# Residue replacements in a minibinder against SepF

The target is cell division protein SepF from Synechococcus.

Target sequence: MIFCFLPPELLILHCSKHADAFIAGAAIREQKSVLINTQAMEPKAAQRLLDFVAGAVHALSGNALRISADCFLFTPYQVLVDLMPSDELDFVHT

Starting binder sequence: DVDMELEREVDGDLLILTATFVDVNGEPAIMVLIVDPELVSEEEAIEYMREYIRRYNERKRLQ

Structure prediction before any mutation:
Amino acid sequence: MIFCFLPPELLILHCSKHADAFIAGAAIREQKSVLINTQAMEPKAAQRLLDFVAGAVHALSGNALRISADCFLFTPYQVLVDLMPSDELDFVHT
Amino acid sequence: DVDMELEREVDGDLLILTATFVDVNGEPAIMVLIVDPELVSEEEAIEYMREYIRRYNERKRLQ
Repeated sequence: MIFCFLPPELLILHCSKHADAFIAGAAIREQKSVLINTQAMEPKAAQRLLDFVAGAVHALSGNALRISADCFLFTPYQVLVDLMPSDELDFVHT
Repeated sequence: DVDMELEREVDGDLLILTATFVDVNGEPAIMVLIVDPELVSEEEAIEYMREYIRRYNERKRLQ
């Protein structure tokens, strides 16, 4: 077994279809954070997936943050989140 | 010095650091820091996390 002795606190998903939203929702329900990359999705499908996950996260009083155009972080309410460099610089510029 | 358990993940051009720690009230807490490693070294990011947690605990102590 090559993973940590505890479940990962963060799940990274490169989503390709709407059903991948279920994986994200389940992780949030288990008090994990989820980084979602939608680069491989059609924009309309990506929006539907993100709306579903954001709705599920909102129902649990969690947090949603857009990291870049195609990258989004969703966390349970107790997780502190920050970006580096600070929000003075945009991570998406390249 | 702040006691934290650090996990490190890399996804494409992002460095993701997750710190697990115990706050001043004895409650478990988690911080996630998303880092652009082209602009910030991992060592600088870890130090930023320690300072962030230190400030968080100071604010919580005053409540």

All structures and outcomes here are computed predictions about the binding interface, not measurements.

## The first two strands and the loop beside SepF Pro85

The model says that E9N with A29Q strengthens the interface. In the binder's first strand, Glu9 rests against target Ile12, whereas the shorter, neutral Asn9 meets both Leu10 and Ile12. Binder Gln29 grazes target Gln78, and binder Asp11 gains contact with target Leu35. Removing a charge beside hydrophobic side chains may help, although neither replacement is tested alone. Both enter the parent sequence, the best design so far and the basis for the next variant.

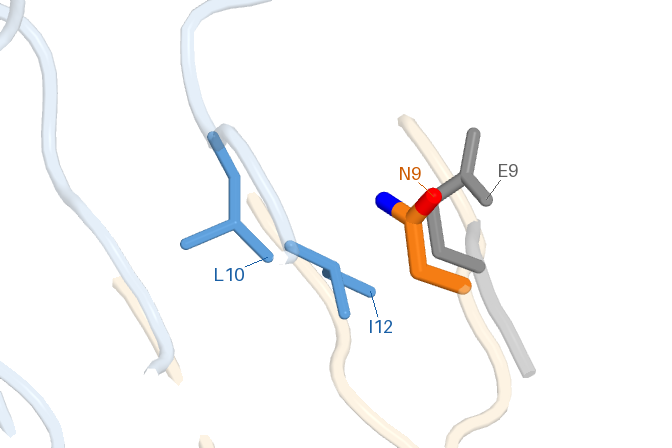
E9N beside target Leu10 and Ile12, with the old side chain gray, the new one orange and target residues blue. The close-ups each come from a single predicted structure, whose polar contacts are dashed; the description keeps to bonds found in a majority of the models.

Predicted affinity for the T20R, L39I variant falls sharply. In the parent, Thr20 of the second strand brushes target Glu9, and loop residue Leu39 lies against target Pro85. The variant cannot be placed reliably on SepF, so contacts do not explain the loss.

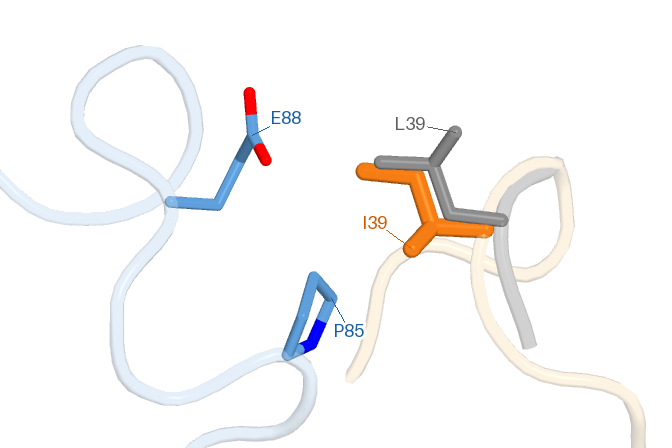
L39I overlaid on the parent's pose, with target Pro85 and Glu88.

Next to the parent sequence, the L39I, Y52L variant is predicted to bind far worse, and its position is uncertain. Besides altering the contact with target Pro85, it removes the ring of Tyr52, which extends from the binder's helix to target Leu80 and Asp82. Leucine may cover that mixed hydrophobic and polar surface poorly.

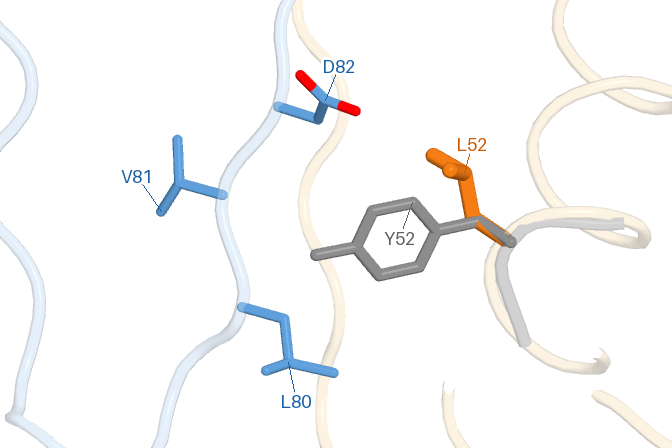
Y52L overlaid on the parent's pose, with target Leu80, Val81 and Asp82.

## The third strand and its pairing with SepF

With E7N, D11H and I34N, the modelled interaction is severely undermined, and no dependable arrangement emerges. The parent's Glu7 only skims SepF, but its Asp11 hydrogen-bonds to target His14 and Asn37. Its Ile34 sits against target Ile67 and Leu83 while pairing with the backbone of Asp82 and Met84. A polar asparagine at that hydrophobic site, or the loss of the aspartate's bonds, could be responsible.

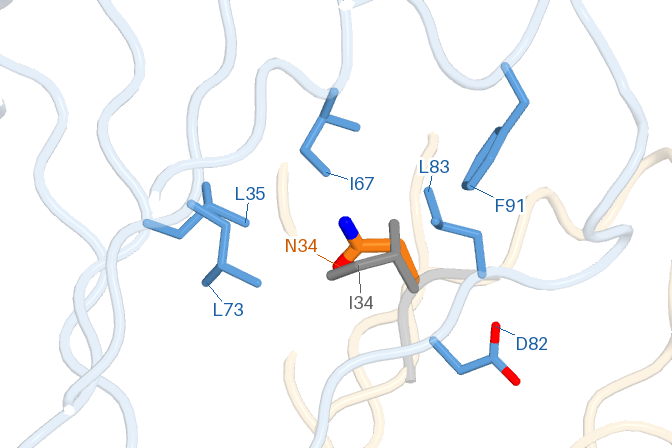
I34N overlaid on the parent's pose, with target Leu35, Ile67, Leu73 and Leu83.

Per the model, L33F with L39R probably impairs recognition greatly, leaving the binding mode unresolved. Binder Leu33 lies along target Asp82, Leu83 and Met84, where a rigid phenyl ring may not fit. Arginine also brings a charge to the nonpolar contact with target Pro85, and the two effects cannot be separated.

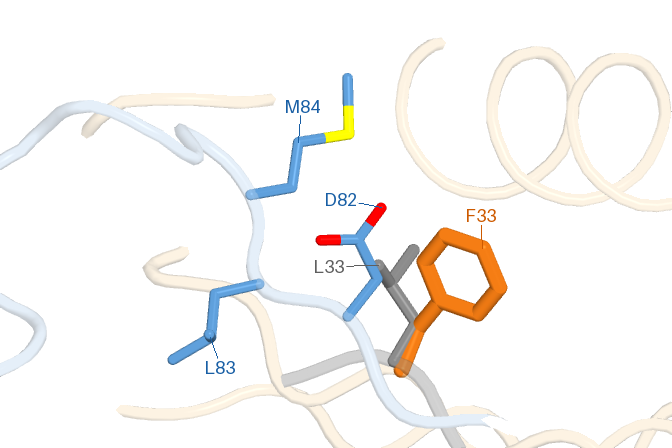
L33F overlaid on the parent's pose, with target Asp82, Leu83 and Met84.

After V32I, P37R and L39I, the binder is predicted to hold SepF more tightly than the parent sequence does. Binder Ile32 keeps valine's contact with target Val79 and its backbone bonds to Leu80 and Asp82, and now also reaches target Leu73. Binder Ile39 still meets target Pro85, while position 37 has no lasting contact before or after. Fuller hydrophobic packing is a plausible cause, though not an isolated one. All three replacements are carried forward.

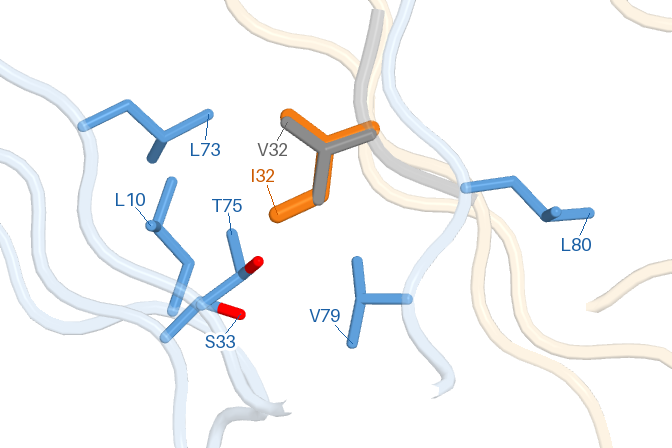
V32I among target Leu10, Ser33, Leu73, Thr75, Val79 and Leu80.

## The sheet facing SepF Glu9 and Ile67

The model says that T20R with N57L strengthens the interface. Where threonine only brushes target Glu9, binder Arg20 forms a salt bridge with it, lies against target Leu6 and hydrogen-bonds to the backbone of Pro7. Position 57 in the helix has no steady partner in either form, so arginine's reach and charge offer the likelier explanation. Both replacements are kept. The parent sequence now includes T20R and L39I, the pair that fares so poorly earlier, which suggests that their effect depends on the surrounding sequence.

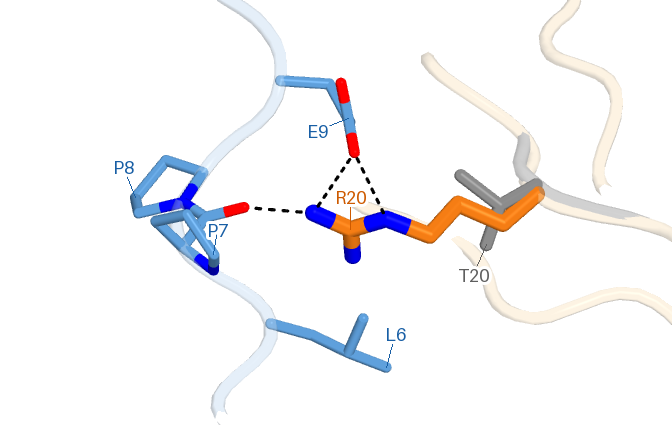
T20R beside target Leu6, Pro7, Pro8 and Glu9.

Predicted affinity for the E7R, Q29M variant stays about the same. Binder Arg7 forms a salt bridge with target Glu9, replacing glutamate's contact with Pro8 and its bond to the Glu9 backbone. Binder Met29 trades a bond to the target Gln78 backbone for contact with Leu80, and binder Arg20 loses its bond to target Pro7. Gains and losses appear to cancel, and the parent sequence is retained.

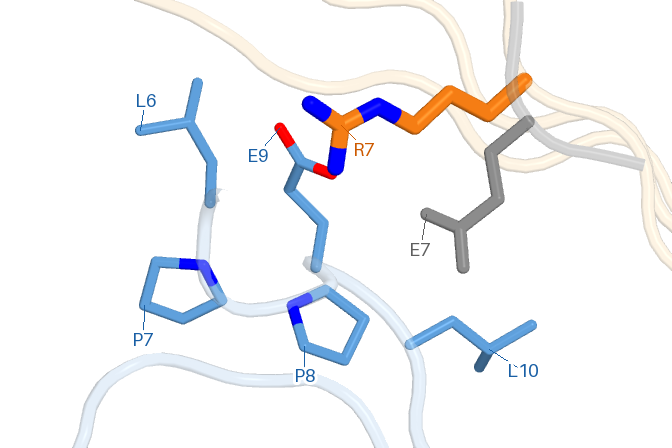
E7R beside target Leu6 through Leu10.

Compared with the parent sequence, the I30T, E47A variant is expected to bind about equally well. The hydroxyl of binder Thr30 allows a hydrogen bond to target Glu9 in place of isoleucine's packing, while contact with target Val79 and backbone pairing with Leu80 persist. Neither side chain at helix position 47 engages SepF steadily. The variant is not adopted.

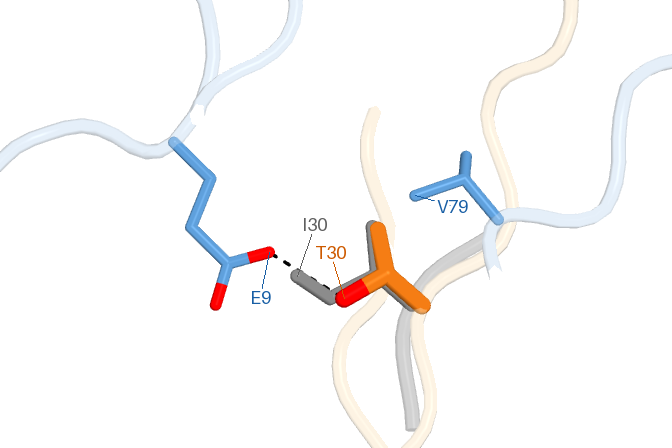
I30T beside target Glu9 and Val79.

With L14F and V35A, the computed interaction is essentially undisturbed. Binder Phe14 keeps leucine's contact with target Ile67 and extends to Ser68, while position 35 only grazes target Met84 either way. Binder Asp11 also picks up target Leu35 and a hydrogen bond to Asn37. These added contacts bring no clear benefit, and neither replacement is kept.

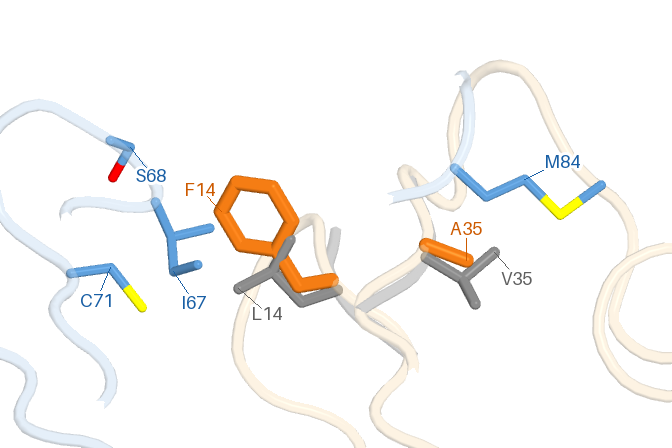
L14F and V35A with target Ile67, Ser68, Cys71 and Met84.

## The helix and strand along SepF Leu80 to Met84

Per the model, V35M with Y52D probably impairs recognition. Binder Asp52 replaces the ring lying on target Leu80 and Asp82 with a negative charge close to Asp82, which likely repels it. Binder Met35 settles against target Met84, and binder Asn9 regains target Leu10. However, binder Leu33, Asp36 and Ile39 lose their respective links to target Leu83, Met84 and Pro85, suggesting that the end of the strand pairing loosens.

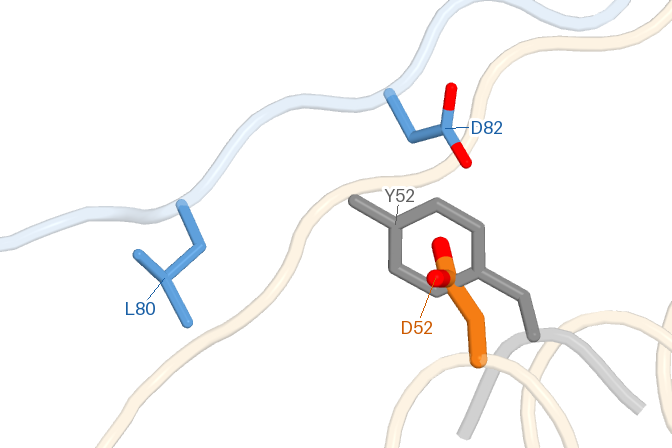
Y52D beside target Leu80 and Asp82.

After N9F and Y48K, the binder is predicted to hold SepF far more loosely than the parent sequence does, with no well-defined placement. Tyr48 in the parent's helix hydrogen-bonds to target Asp82 and covers both Asp82 and Met84. Lysine could complement the acid but lacks the flat ring. A bulky Phe9 might also crowd target Ile12, so either replacement may contribute.

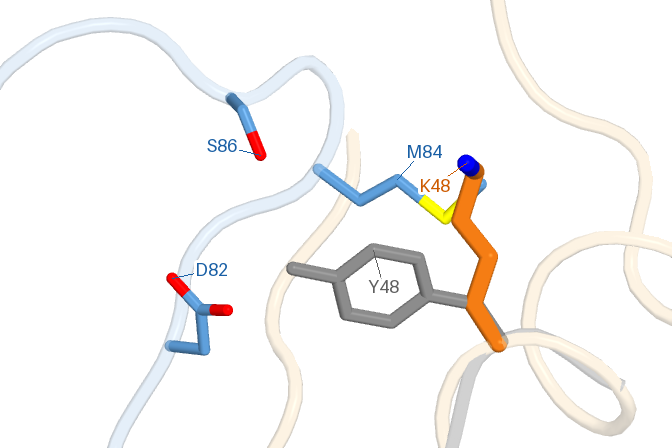
Y48K overlaid on the parent's pose, with target Asp82, Met84 and Ser86.

The model says that L14M, A45G and Y52N together weaken the interface. Binder Met14 shifts from target Ile67 to Cys71, and Gly45, like alanine, only skims target Met84. Binder Asn52 hydrogen-bonds to target Asp82 but gives up Leu80. Packing is also lost between binder Leu33 and target Met84, and between binder Tyr48 and target Asp82. A polar bond may be a poor substitute for the ring, and glycine may destabilize the helix.

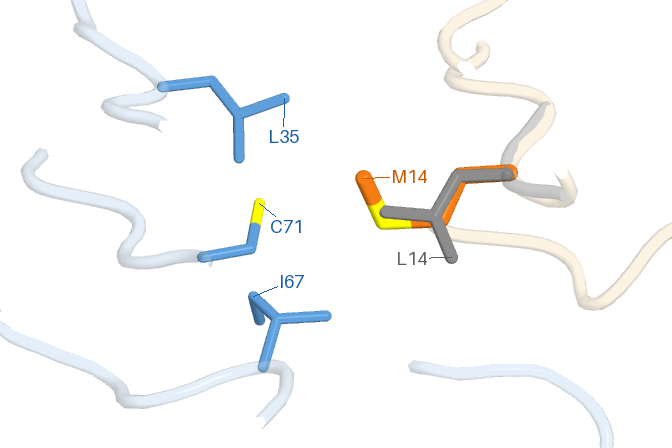
L14M beside target Leu35, Ile67 and Cys71.

Predicted affinity for the I32N, L33E, Y52V variant drops steeply, and the model finds no trustworthy complex. Two hydrophobic residues at the center of the pairing strand become polar, with binder Glu33 bringing an acid to a position that faces target Asp82. The ring at position 52 is also removed. Any of these changes could account for the loss.

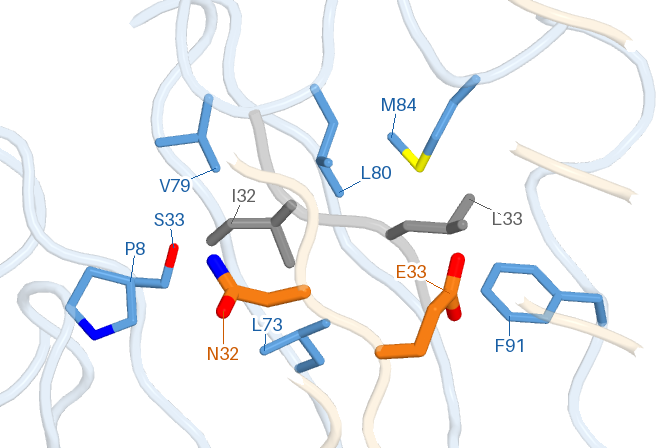
I32N and L33E with nearby target residues, including Leu73, Val79, Leu80 and Met84.

## Across the binder's sheet

Next to the parent sequence, the N9D, I30T variant is predicted to bind about as well and is not adopted. Binder Asp9 keeps the contact with target Ile12, and Thr30 again hydrogen-bonds to target Glu9 with its backbone pairing intact. An acid is thus tolerated at binder position 9, which argues against charge removal as the whole explanation for the first variant's gain.

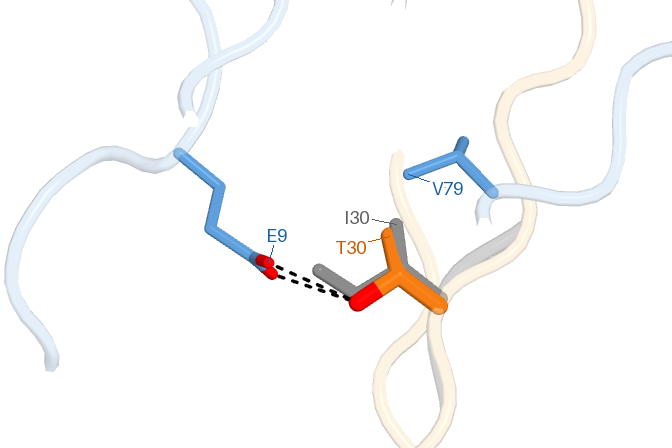
I30T with target Glu9 and Val79.

Due to I32V and A45E, the predicted interaction is greatly undermined, and the binder docks differently. Binder Val32 leaves target Val79, Leu80 and Asp82 to pair with the backbone of Phe5 and touch Pro7 and Leu10. Binder position 45 moves from near target Met84 to graze Ile2. Because valine supports the original pairing in the starting design, a larger, charged residue beside target Met84 is the more likely cause.

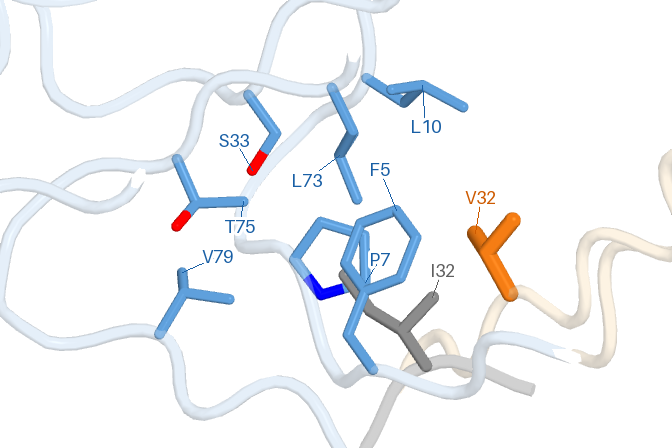
I32V with target residues including Phe5, Pro7, Leu10, Leu73 and Val79.

Per the model, E7W with D36G probably impairs recognition. Binder Trp7 reaches target Ile12 and Leu35, abandoning Pro8 and the Glu9 backbone. It may displace its neighbors, since binder Asn9 loses target Ile12 and binder Asp11 loses target His14. At the end of the third strand, the more flexible Gly36 lacks the backbone bond that aspartate makes to target Met84.

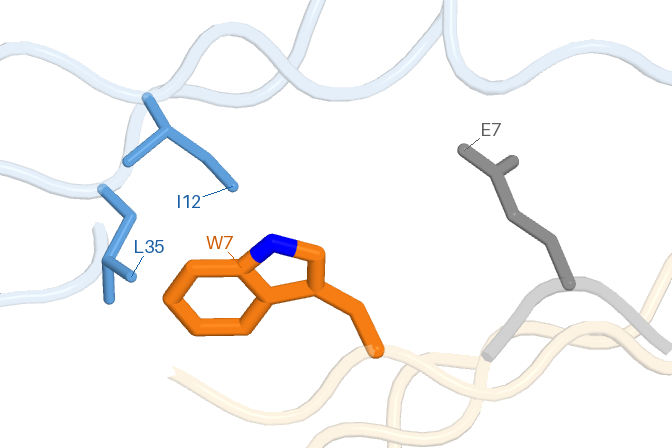
E7W beside target Ile12 and Leu35, with the parent binder overlaid on the variant's pose.

After R20H, L33W and V40Y, the binder is expected to hold SepF much more loosely than the parent sequence does, and its placement is unreliable. Histidine is shorter than arginine and mostly neutral, so it is unlikely to preserve the salt bridge to target Glu9. Binder Leu33 and Val40 both touch target Met84, where two large rings may compete for space.

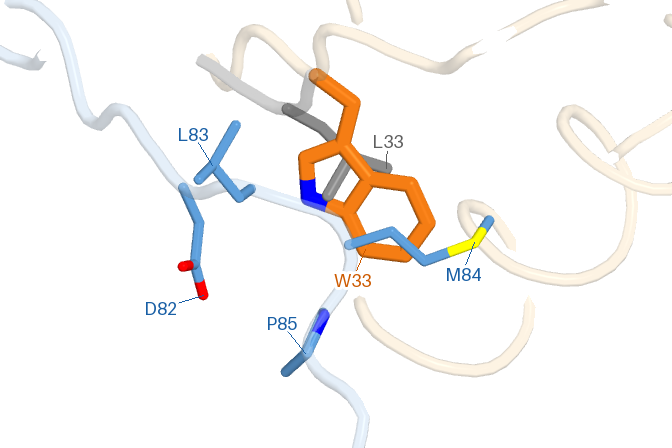
L33W beside target Asp82, Leu83, Met84 and Pro85.

## The complete interface

The best design carries E9N, T20R, A29Q, V32I, P37R, L39I and N57L. It is predicted to bind far better than the starting design, and its interface is modelled with confidence.

Final binder sequence: DVDMELERNVDGDLLILTARFVDVNGEPQIMILIVDREIVSEEEAIEYMREYIRRYLERKRLQ

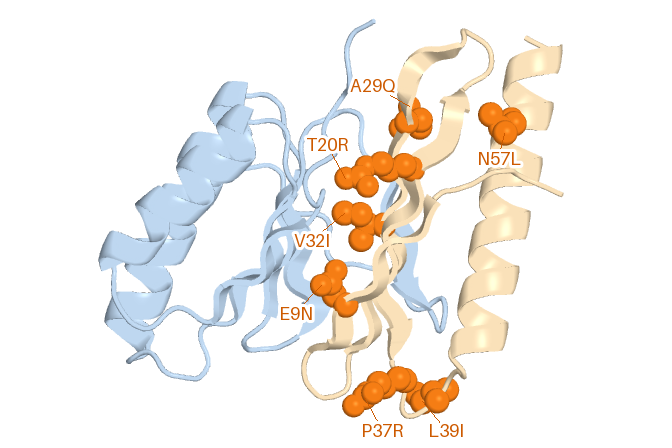
The final complex, with SepF pale blue, the binder pale orange and side chains that differ from the start shown as orange spheres.

The predictions favor a binder strand, here residues 30 to 36, that pairs with the backbone of SepF Leu80, Asp82 and Met84. Its center is best kept aliphatic, with Ile32 against target Val79, Leu33 along target Asp82 to Met84, and Ile34 against target Ile67, Leu73 and Leu83. From the helix, the rings of Tyr48 and Tyr52 cover the paired target strand, and every variant replacing either is predicted to bind worse, although always alongside other replacements. Loop residues Ile39 and Val40 add compact hydrophobic contacts with target Pro85 and Met84.

Elsewhere, the predictions favor a long, positive side chain at binder position 20 facing target Glu9, and an aspartate at position 11 bonded to target His14. Binder positions 9, 14, 29 and 30 tolerate some variation. The changes to avoid, as inferred from combined replacements, are polar residues at positions 32 to 34, aromatic bulk at 33, acids at 45 or 52, and glycine where it could loosen the helix or the end of the paired strand.